The binder covers a small patch on a glyoxalase/bleomycin resistance/dioxygenase family protein: one face of a helix, where alanines lie among charged and bulky hydrophobic side chains, together with nearby loop residues.

Target sequence, possibly a single domain of the protein: MHANIARYGIILNSENFDECVAFYRDLFGLRELFKRDEDGFRLTCLEYGDGYLMIEQGGKAKSGIKSPEEGSFKLRFNVEDMAEALAKIRAWGIDAVITKNAWGRTINISDPDGNRVGVRDEAGFALQINA

The binder is a nanobody (VHH) with three binding loops, CDR1 to CDR3. It starts as: QVQLVESGGGLVQPGGSLRLSCAASGITSRNYVMGWYRQAPGKQRELVARSLAGDRTNYADSVKGRFTISRDNDKSTVYLQMNSLKPEDTAVYYCNIKEYFTDDGREEDSWGQGTQVTVSS

Predicted complex (target, then binder):
Amino acid sequence: MHANIARYGIILNSENFDECVAFYRDLFGLRELFKRDEDGFRLTCLEYGDGYLMIEQGGKAKSGIKSPEEGSFKLRFNVEDMAEALAKIRAWGIDAVITKNAWGRTINISDPDGNRVGVRDEAGFALQINA
Amino acid sequence: QVQLVESGGGLVQPGGSLRLSCAASGITSRNYVMGWYRQAPGKQRELVARSLAGDRTNYADSVKGRFTISRDNDKSTVYLQMNSLKPEDTAVYYCNIKEYFTDDGREEDSWGQGTQVTVSS
Repeated sequence: MHANIARYGIILNSENFDECVAFYRDLFGLRELFKRDEDGFRLTCLEYGDGYLMIEQGGKAKSGIKSPEEGSFKLRFNVEDMAEALAKIRAWGIDAVITKNAWGRTINISDPDGNRVGVRDEAGFALQINA
Repeated sequence: QVQLVESGGGLVQPGGSLRLSCAASGITSRNYVMGWYRQAPGKQRELVARSLAGDRTNYADSVKGRFTISRDNDKSTVYLQMNSLKPEDTAVYYCNIKEYFTDDGREEDSWGQGTQVTVSS
């Protein structure tokens, strides 16, 4: 029995705020739920599967990819079509490849602040959880 | 097959301006990048500017603040506005499109024939 959680949420604190909002909203096509600007503090809340991803001003960007020590969380997007995702990521200007693993396929990229972001084949994930 | 037609090159004095244009036809992928590269005599072809998805742009450090890439509403024509031109900008400028396809990560690279830009007093 879980604790009657109605939905999940992640807050991402971002130094390169506008760039990160565009990255998540426009590259991944996430619907904007709402935004606020309260005395120069901005946030944008995006749909994220059955939960939400709220991007807030703050945080610290890195030129390059943050290590797990610099950022313990890694956002993951499970998609139906990995080849389409790759083509969209490349058109966004990100040099990426599909990595094939025994358990499934992944694409590993970073957002404009250097946070790790993963894309994962949903079919492979579904097989893992139903095995 | 993608066809690229460049125009707008020429001879200009230092400090002058030129506007290059590149009209594309035959684009078949929904996912593509258009841009400008240049090649001076005896040098390798180098990136000048790219027009990326999401109305984003990317510039070589040597041209930032002086050059602006843009495109028209139908996205089939890109422009390069070149201001404050210097002798070191002298090169053949090439329009490029790279199309990204969903079959095995296939990419197709297409190039225009190039247009000469000469900056000389």

Numbering is sequential along each chain and follows no antibody scheme. All structures and binding effects described here are computed by a model, and none is measured in a laboratory. Each mutant is made from, and compared with, the baseline, meaning the best design so far.

## Mutant 1: R56M, Y100K, E107Q

Binder Arg56 in CDR2 lies against target Trp92 and hydrogen-bonds to its backbone. In CDR3, Tyr100 covers target Ala87, Arg90 and Ala91, while Glu107 forms a salt bridge with that arginine. What happens when they become methionine, lysine and glutamine?

Prediction: The mutant is predicted to bind far worse and is dropped. The model cannot place it reliably. Lost polar bonds and a positive charge near target Arg90 may contribute, but the swaps cannot be judged separately.

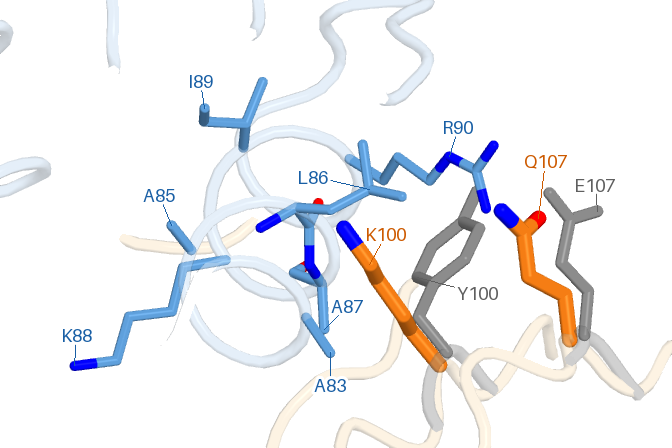
Y100K and E107Q overlaid on the baseline pose near target Ala87 and Arg90, with old side chains gray, new ones orange and target residues blue. Only one of the repeated predictions is pictured each time, with dashes for its possible hydrogen bonds; the text goes by what most predictions agree on, which may be fewer bonds.

## Mutant 2: Y100F

Binder Tyr100 rests on target Ala87, Arg90 and Ala91. What does removing only its hydroxyl do?

Prediction: Predicted binding is stronger, and Y100F joins the baseline. Phenylalanine covers the same residues, and binder Leu52 gains contact with target Trp92. A less polar ring probably suits the alanine methyl groups and the hydrocarbon stem of the arginine.

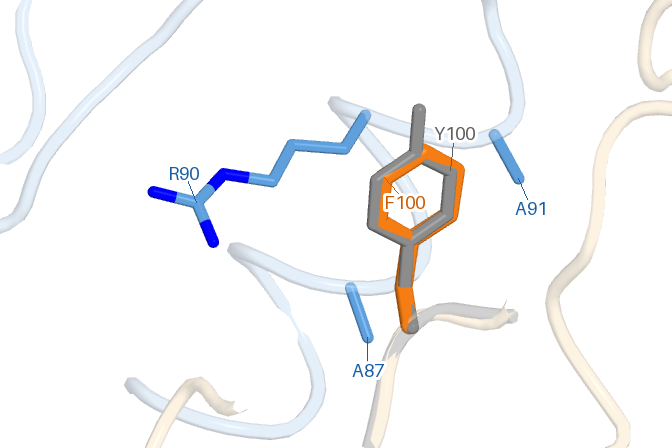
Y100F beside target Ala87, Arg90 and Ala91.

## Mutant 3: V33I

Binder Val33 in CDR1 touches target Ala91. How does isoleucine, one carbon larger, fare?

Prediction: It is predicted to bind better, so V33I is kept. Ile33 still meets target Ala91, although binder Leu52 loses contact with target Gly93. The extra carbon may fill spare room beside the small alanine.

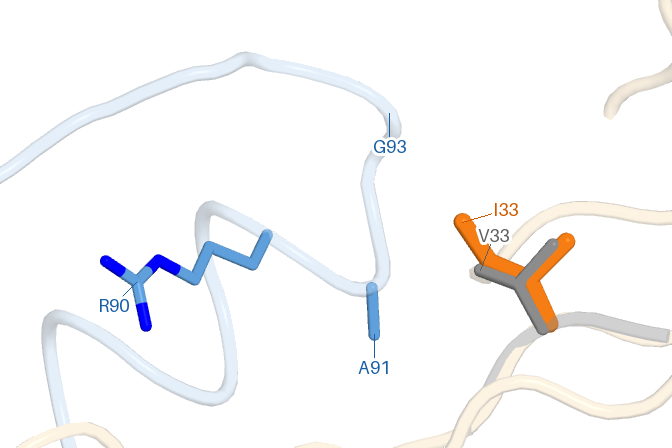
V33I beside target Arg90, Ala91 and Gly93.

## Mutant 4: N58E

Binder Asn58 in CDR2 has no lasting contact with the target. Does a negative charge here matter?

Prediction: Predicted binding is about the same, and the baseline stands. Glu58 finds no steady partner either, which likely explains the result. Binder Leu52 regains target Gly93 without evident benefit.

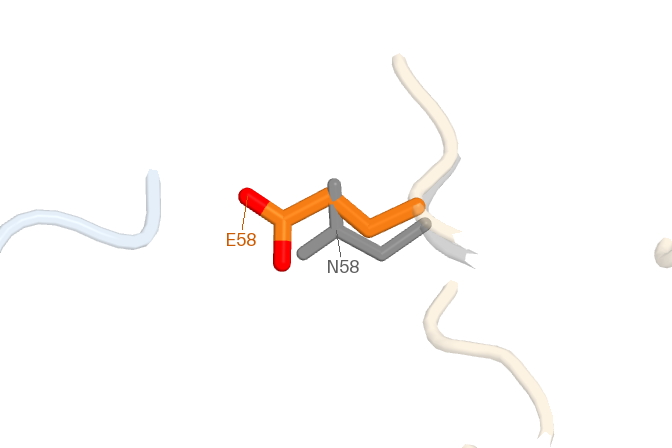
N58E, with no target residue near enough to draw.

## Mutant 5: Y32F

Binder Tyr32 in CDR1 only grazes target Ala91. What follows when this tyrosine loses its hydroxyl?

Prediction: Modelled binding is essentially unchanged, and Tyr32 stays. Phenylalanine is just as marginal a neighbor of target Ala91, so the hydroxyl seems to matter little to the interface.

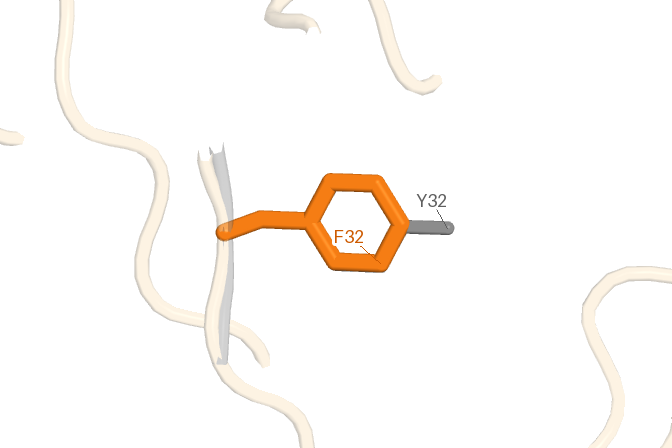
Y32F, with no target residue within drawing range.

## Mutant 6: R50L

Binder Arg50 in CDR2 brushes target Gly93. What if it becomes a shorter, uncharged leucine?

Prediction: The mutant is predicted to bind about as well, and the swap is not kept. Leu50 makes no stable target contact, suggesting that the arginine's light touch contributes little.

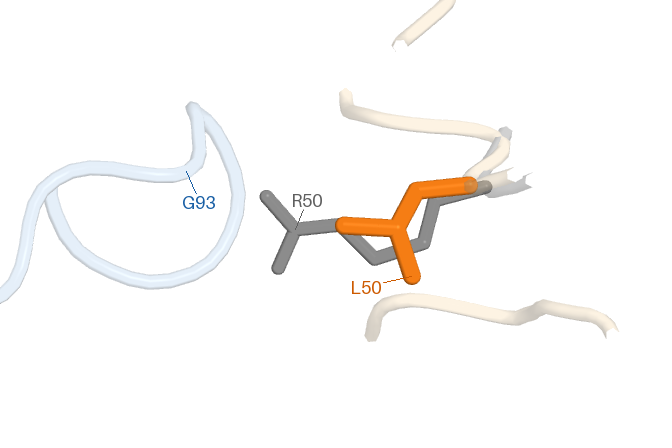
R50L near target Gly93.

## Mutant 7: F100L

Binder Phe100 lies across target Ala87, Arg90 and Ala91. How does leucine, hydrophobic but without a ring, compare?

Prediction: Predicted binding is far weaker, so Phe100 stays. Leucine reaches the same residues, and binder Leu52 again touches target Gly93. The contacts alone do not explain the drop, but a flat ring may cover the helix more fully.

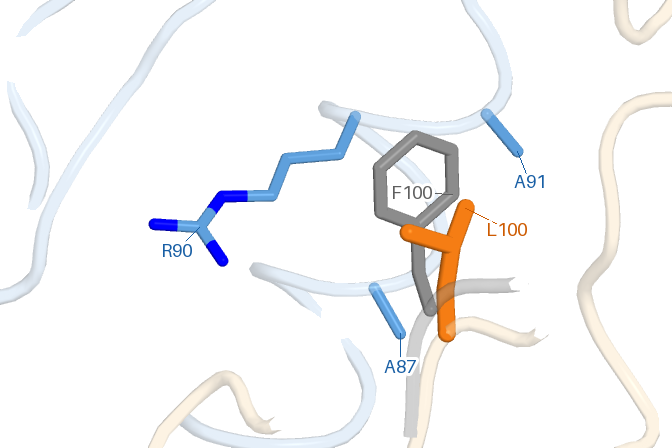
F100L against target Ala87, Arg90 and Ala91.

## Mutant 8: G105H

Binder Gly105 in CDR3 hydrogen-bonds through its backbone to target Arg90. What does adding a histidine side chain do?

Prediction: This mutant is predicted to bind worse and is set aside. His105 keeps the bond and reaches target Ala83 and Leu86, while binder Asn31 gains a hydrogen bond to target Glu84. Loop strain or partial burial of a polar ring might outweigh these additions.

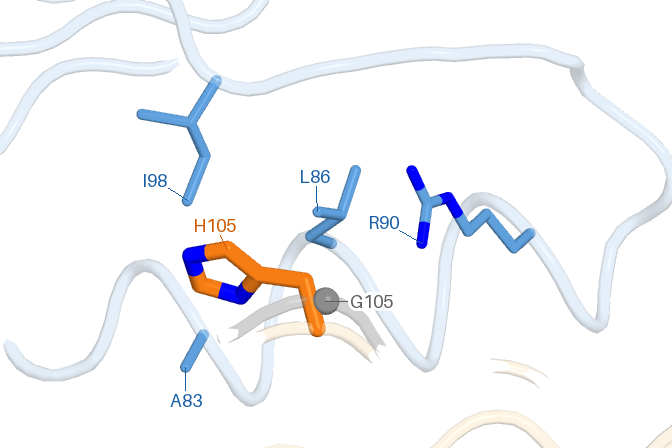
G105H among target Ala83, Leu86, Arg90 and Ile98.

## Mutant 9: I33K, F100I, E107D

Binder Ile33 meets target Ala91, binder Phe100 spans target Ala87, Arg90 and Ala91, and binder Glu107 pairs with that arginine. How do lysine, isoleucine and aspartate fare in their places?

Prediction: Predicted binding is much weaker, and the baseline is retained. No dependable arrangement of the complex emerges. A charge in a nonpolar spot, a missing ring and a shorter acid are all possible causes.

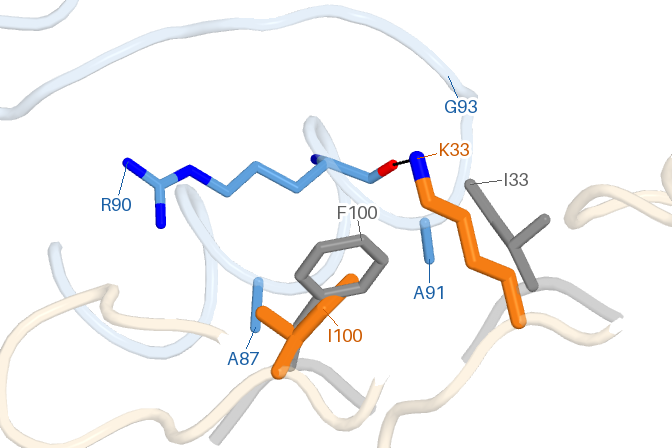
F100I and I33K with target Ala87, Arg90, Ala91 and Gly93.

## Mutant 10: N31S, I33V, T102N

In CDR1, Asn31 touches target Ala87 and Lys88, and Ile33 touches target Ala91. In CDR3, Thr102 sits on target Ala83 and Glu84. What do serine, valine and asparagine do here?

Prediction: The combination is predicted to bind far worse and is discarded. Binder Ser31 loses target Lys88, and binder Asn102 loses target Ala83. Binder Val33 keeps its contact, and binder Leu52 regains target Gly93. Undoing V33I probably costs something, and sparser packing may add to it.

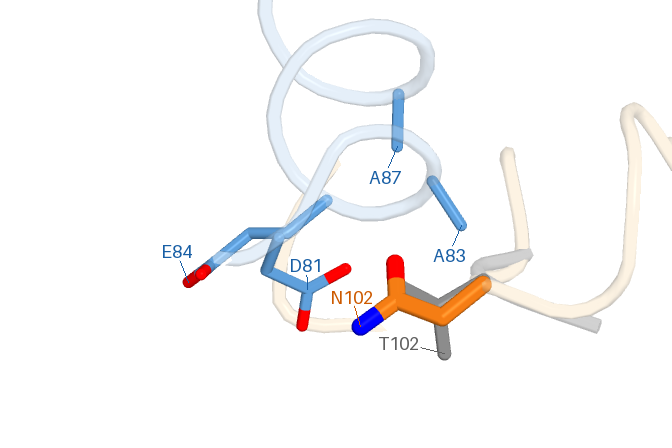
T102N near target Asp81, Ala83, Glu84 and Ala87.

## Mutant 11: I33L

Binder Ile33 presses against target Ala91. Does its isomer leucine behave differently?

Prediction: Predicted binding is far weaker, and Ile33 remains. Leucine still contacts target Ala91, so no lost partner explains this. Isoleucine and valine both branch next to the backbone, a shape that may fit here more easily.

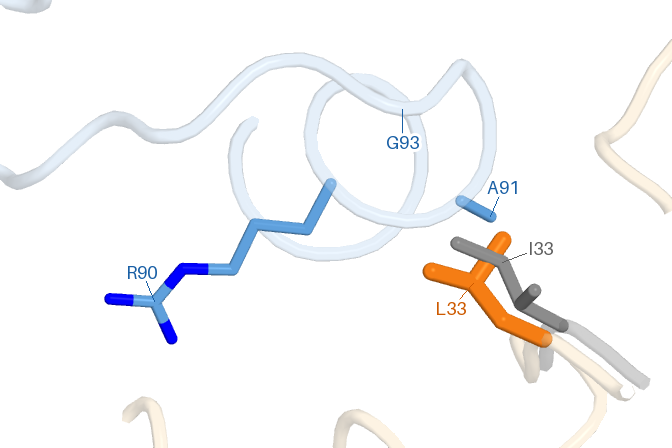
I33L beside target Arg90, Ala91 and Gly93.

## Mutant 12: N31D, D103V, G105T

Binder Asn31 touches target Ala87 and Lys88. In CDR3, Asp103 has no steady target partner, and the Gly105 backbone bonds to target Arg90. What happens with aspartate, valine and threonine?

Prediction: The mutant is predicted to bind better, and all three swaps enter the baseline. Asp31 keeps the same neighbors, and Val103 stays unengaged. Thr105 holds the backbone bond and adds target Ala83 and Leu86, while binder Glu107 now also lies against target Arg90. The added packing and a negative charge near target Lys88 may both help, but no swap is isolated.

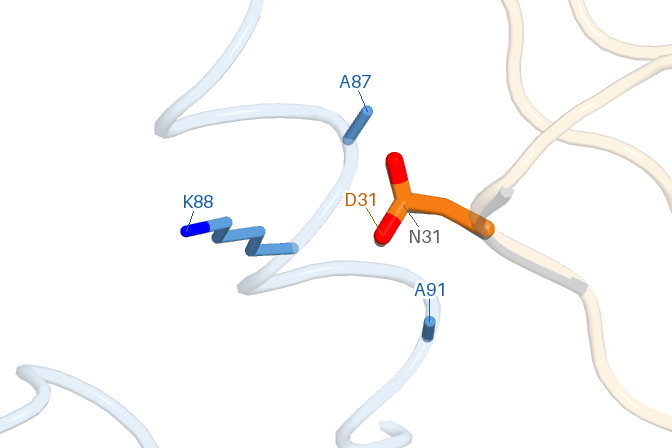
N31D beside target Ala87, Lys88 and Ala91.

## Mutant 13: Y32V, L52I, F100L

Binder Tyr32 skims target Ala91, binder Leu52 leans on target Trp92, and binder Phe100 covers target Ala87, Arg90 and Ala91. How do valine, isoleucine and leucine compare?

Prediction: Predicted binding is far weaker, and none is kept. The nanobody's placement becomes uncertain. F100L is very costly alone and could be sufficient explanation, leaving the other swaps unresolved.

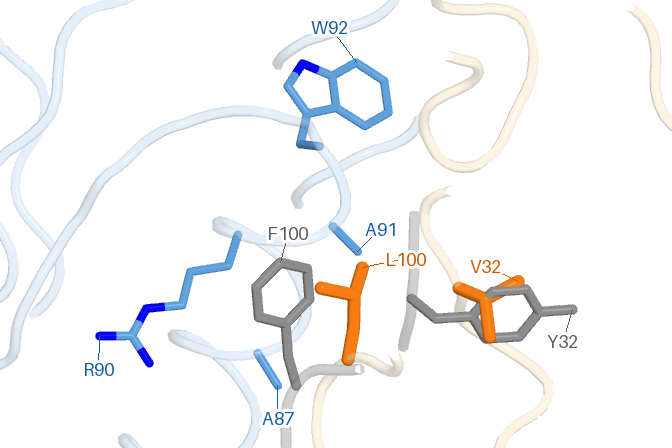
F100L and Y32V overlaid on the baseline pose near target Ala87, Arg90, Ala91 and Trp92.

## Mutant 14: L52V, A53V, T102K

In CDR2, Leu52 and Ala53 touch target Trp92, and Ala53 also meets target Ala91, with a hydrogen bond between their backbones. Binder Thr102 rests on target Ala83 and Glu84. What do two valines and a lysine change?

Prediction: This design is predicted to bind worse, so the baseline holds. Those contacts survive, binder Lys102 adds a salt bridge to target Asp81, and binder Arg50 bonds to the backbone of target Gly93. The contacts leave the decline unexplained, though crowding at binder position 53 is possible.

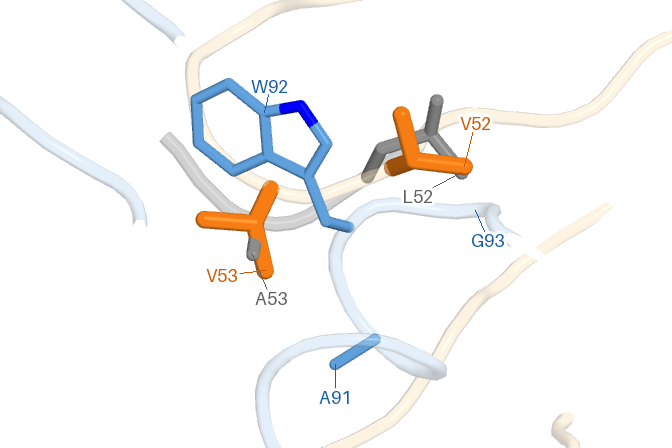
A53V and L52V beside target Ala91, Trp92 and Gly93.

## Mutant 15: R56Y

Binder Arg56 lies along target Trp92 and hydrogen-bonds to its backbone. What does tyrosine do in its place?

Prediction: Predicted binding is weaker, and Arg56 stays. Tyrosine touches target Trp92 and Ala22 and hydrogen-bonds to target Asp26, but the backbone bond is gone. The new contacts apparently fail to replace what arginine supplies.

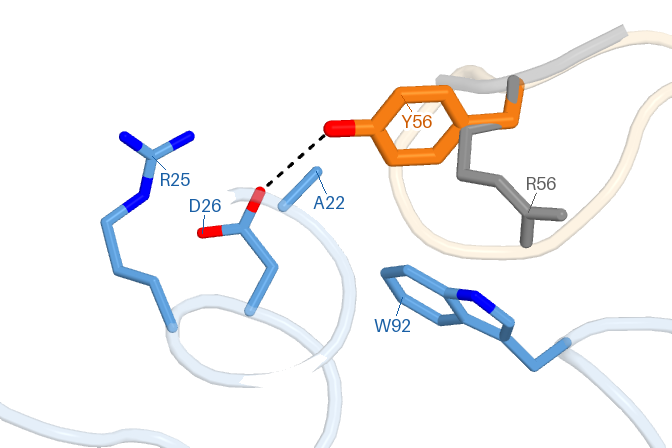
R56Y among target Ala22, Arg25, Asp26 and Trp92.

## Mutant 16: F100W

Binder Phe100 spans target Ala87, Arg90 and Ala91. What is the effect of a larger aromatic side chain?

Prediction: The tryptophan mutant is predicted to bind worse and is dropped. It covers the same residues, but target Arg90 loses its hydrogen bond to binder Thr105 and its salt bridge and packing with binder Glu107. The bigger ring probably displaces the arginine.

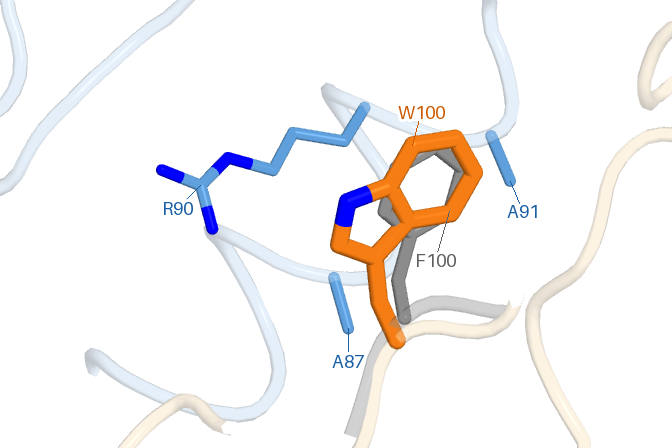
F100W against target Ala87, Arg90 and Ala91.

## Mutant 17: D31W

Binder Asp31 contacts target Ala87 and Lys88. What if this small acid becomes tryptophan?

Prediction: Predicted binding hardly changes, so Asp31 stays. Tryptophan keeps both neighbors, adds target Glu84 and Ala91, and hydrogen-bonds to the glutamate. Either the position is tolerant, or the extra packing may offset the lost charge.

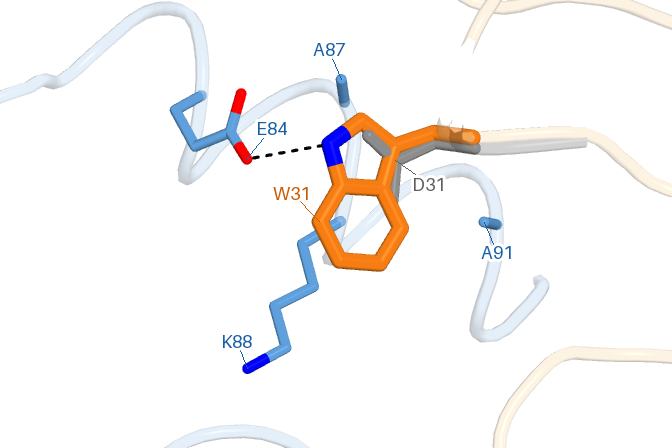
D31W beside target Glu84, Ala87, Lys88 and Ala91.

## Mutant 18: R30N, R56I, T105W

Binder Arg30 in CDR1, initially salt-bridged to target Glu84, now only grazes it. Binder Arg56 touches and bonds to target Trp92, and binder Thr105 meets target Ala83, Leu86 and Arg90. How do asparagine, isoleucine and tryptophan fare?

Prediction: Predicted binding is far weaker, and the baseline stands. Asn30 loses touch with the target, and Ile56 meets target Trp92 without the hydrogen bond. Trp105 keeps threonine's contacts and adds target Ile98, but binder Glu107 no longer packs against target Arg90. The lost bond and added bulk echo mutants 15 and 8, and either may contribute.

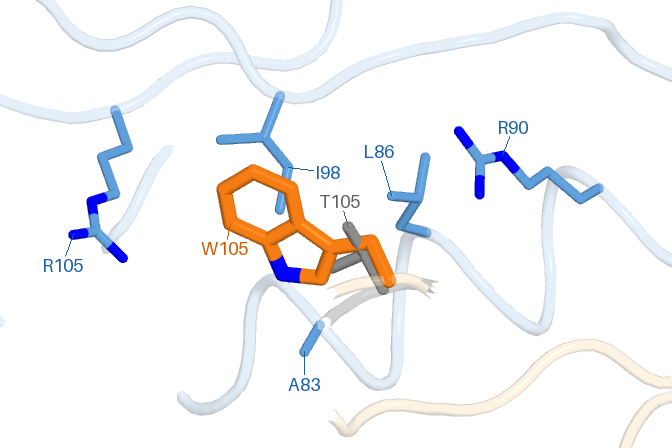
T105W among target Ala83, Leu86, Arg90, Ile98 and Arg105.

## What the target wants

The best design is mutant 12, which carries N31D, V33I, Y100F, D103V and G105T. It is predicted to bind far better than the start, and its interface is modelled with confidence.

Final sequence: QVQLVESGGGLVQPGGSLRLSCAASGITSRDYIMGWYRQAPGKQRELVARSLAGDRTNYADSVKGRFTISRDNDKSTVYLQMNSLKPEDTAVYYCNIKEFFTVDTREEDSWGQGTQVTVSS

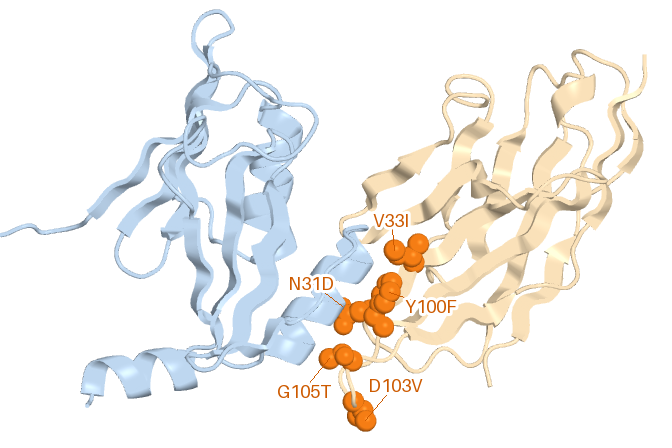
The final complex, with the target pale blue, the binder pale orange and side chains that differ from the start as orange spheres.

The predictions favor closely fitted nonpolar side chains over target Ala87 and Ala91. At binder position 100, phenylalanine does best, ahead of tyrosine and tryptophan and far ahead of leucine. At binder position 33, isoleucine beats valine and far outdoes leucine.

Around this center, they favor keeping the polar links. Target Arg90 is held by binder Glu107 and the backbone of binder Thr105, and target Ala91 bonds to the backbone of binder Ala53. Target Trp92 is flanked by binder Leu52, Ala53 and Arg56, the arginine also bonding to its backbone. Modest side chains such as threonine appear to suit binder positions 102 and 105 near target Ala83, though threonine's advantage rests on combined swaps.

Binder positions 31, 32, 50 and 58 tolerate the single swaps tried. The predictions discourage losing the ring at binder position 100, replacing binder Arg56, or adding bulk around target Arg90. Extra contacts alone are a poor guide, since several mutants gain them and are still predicted to bind worse.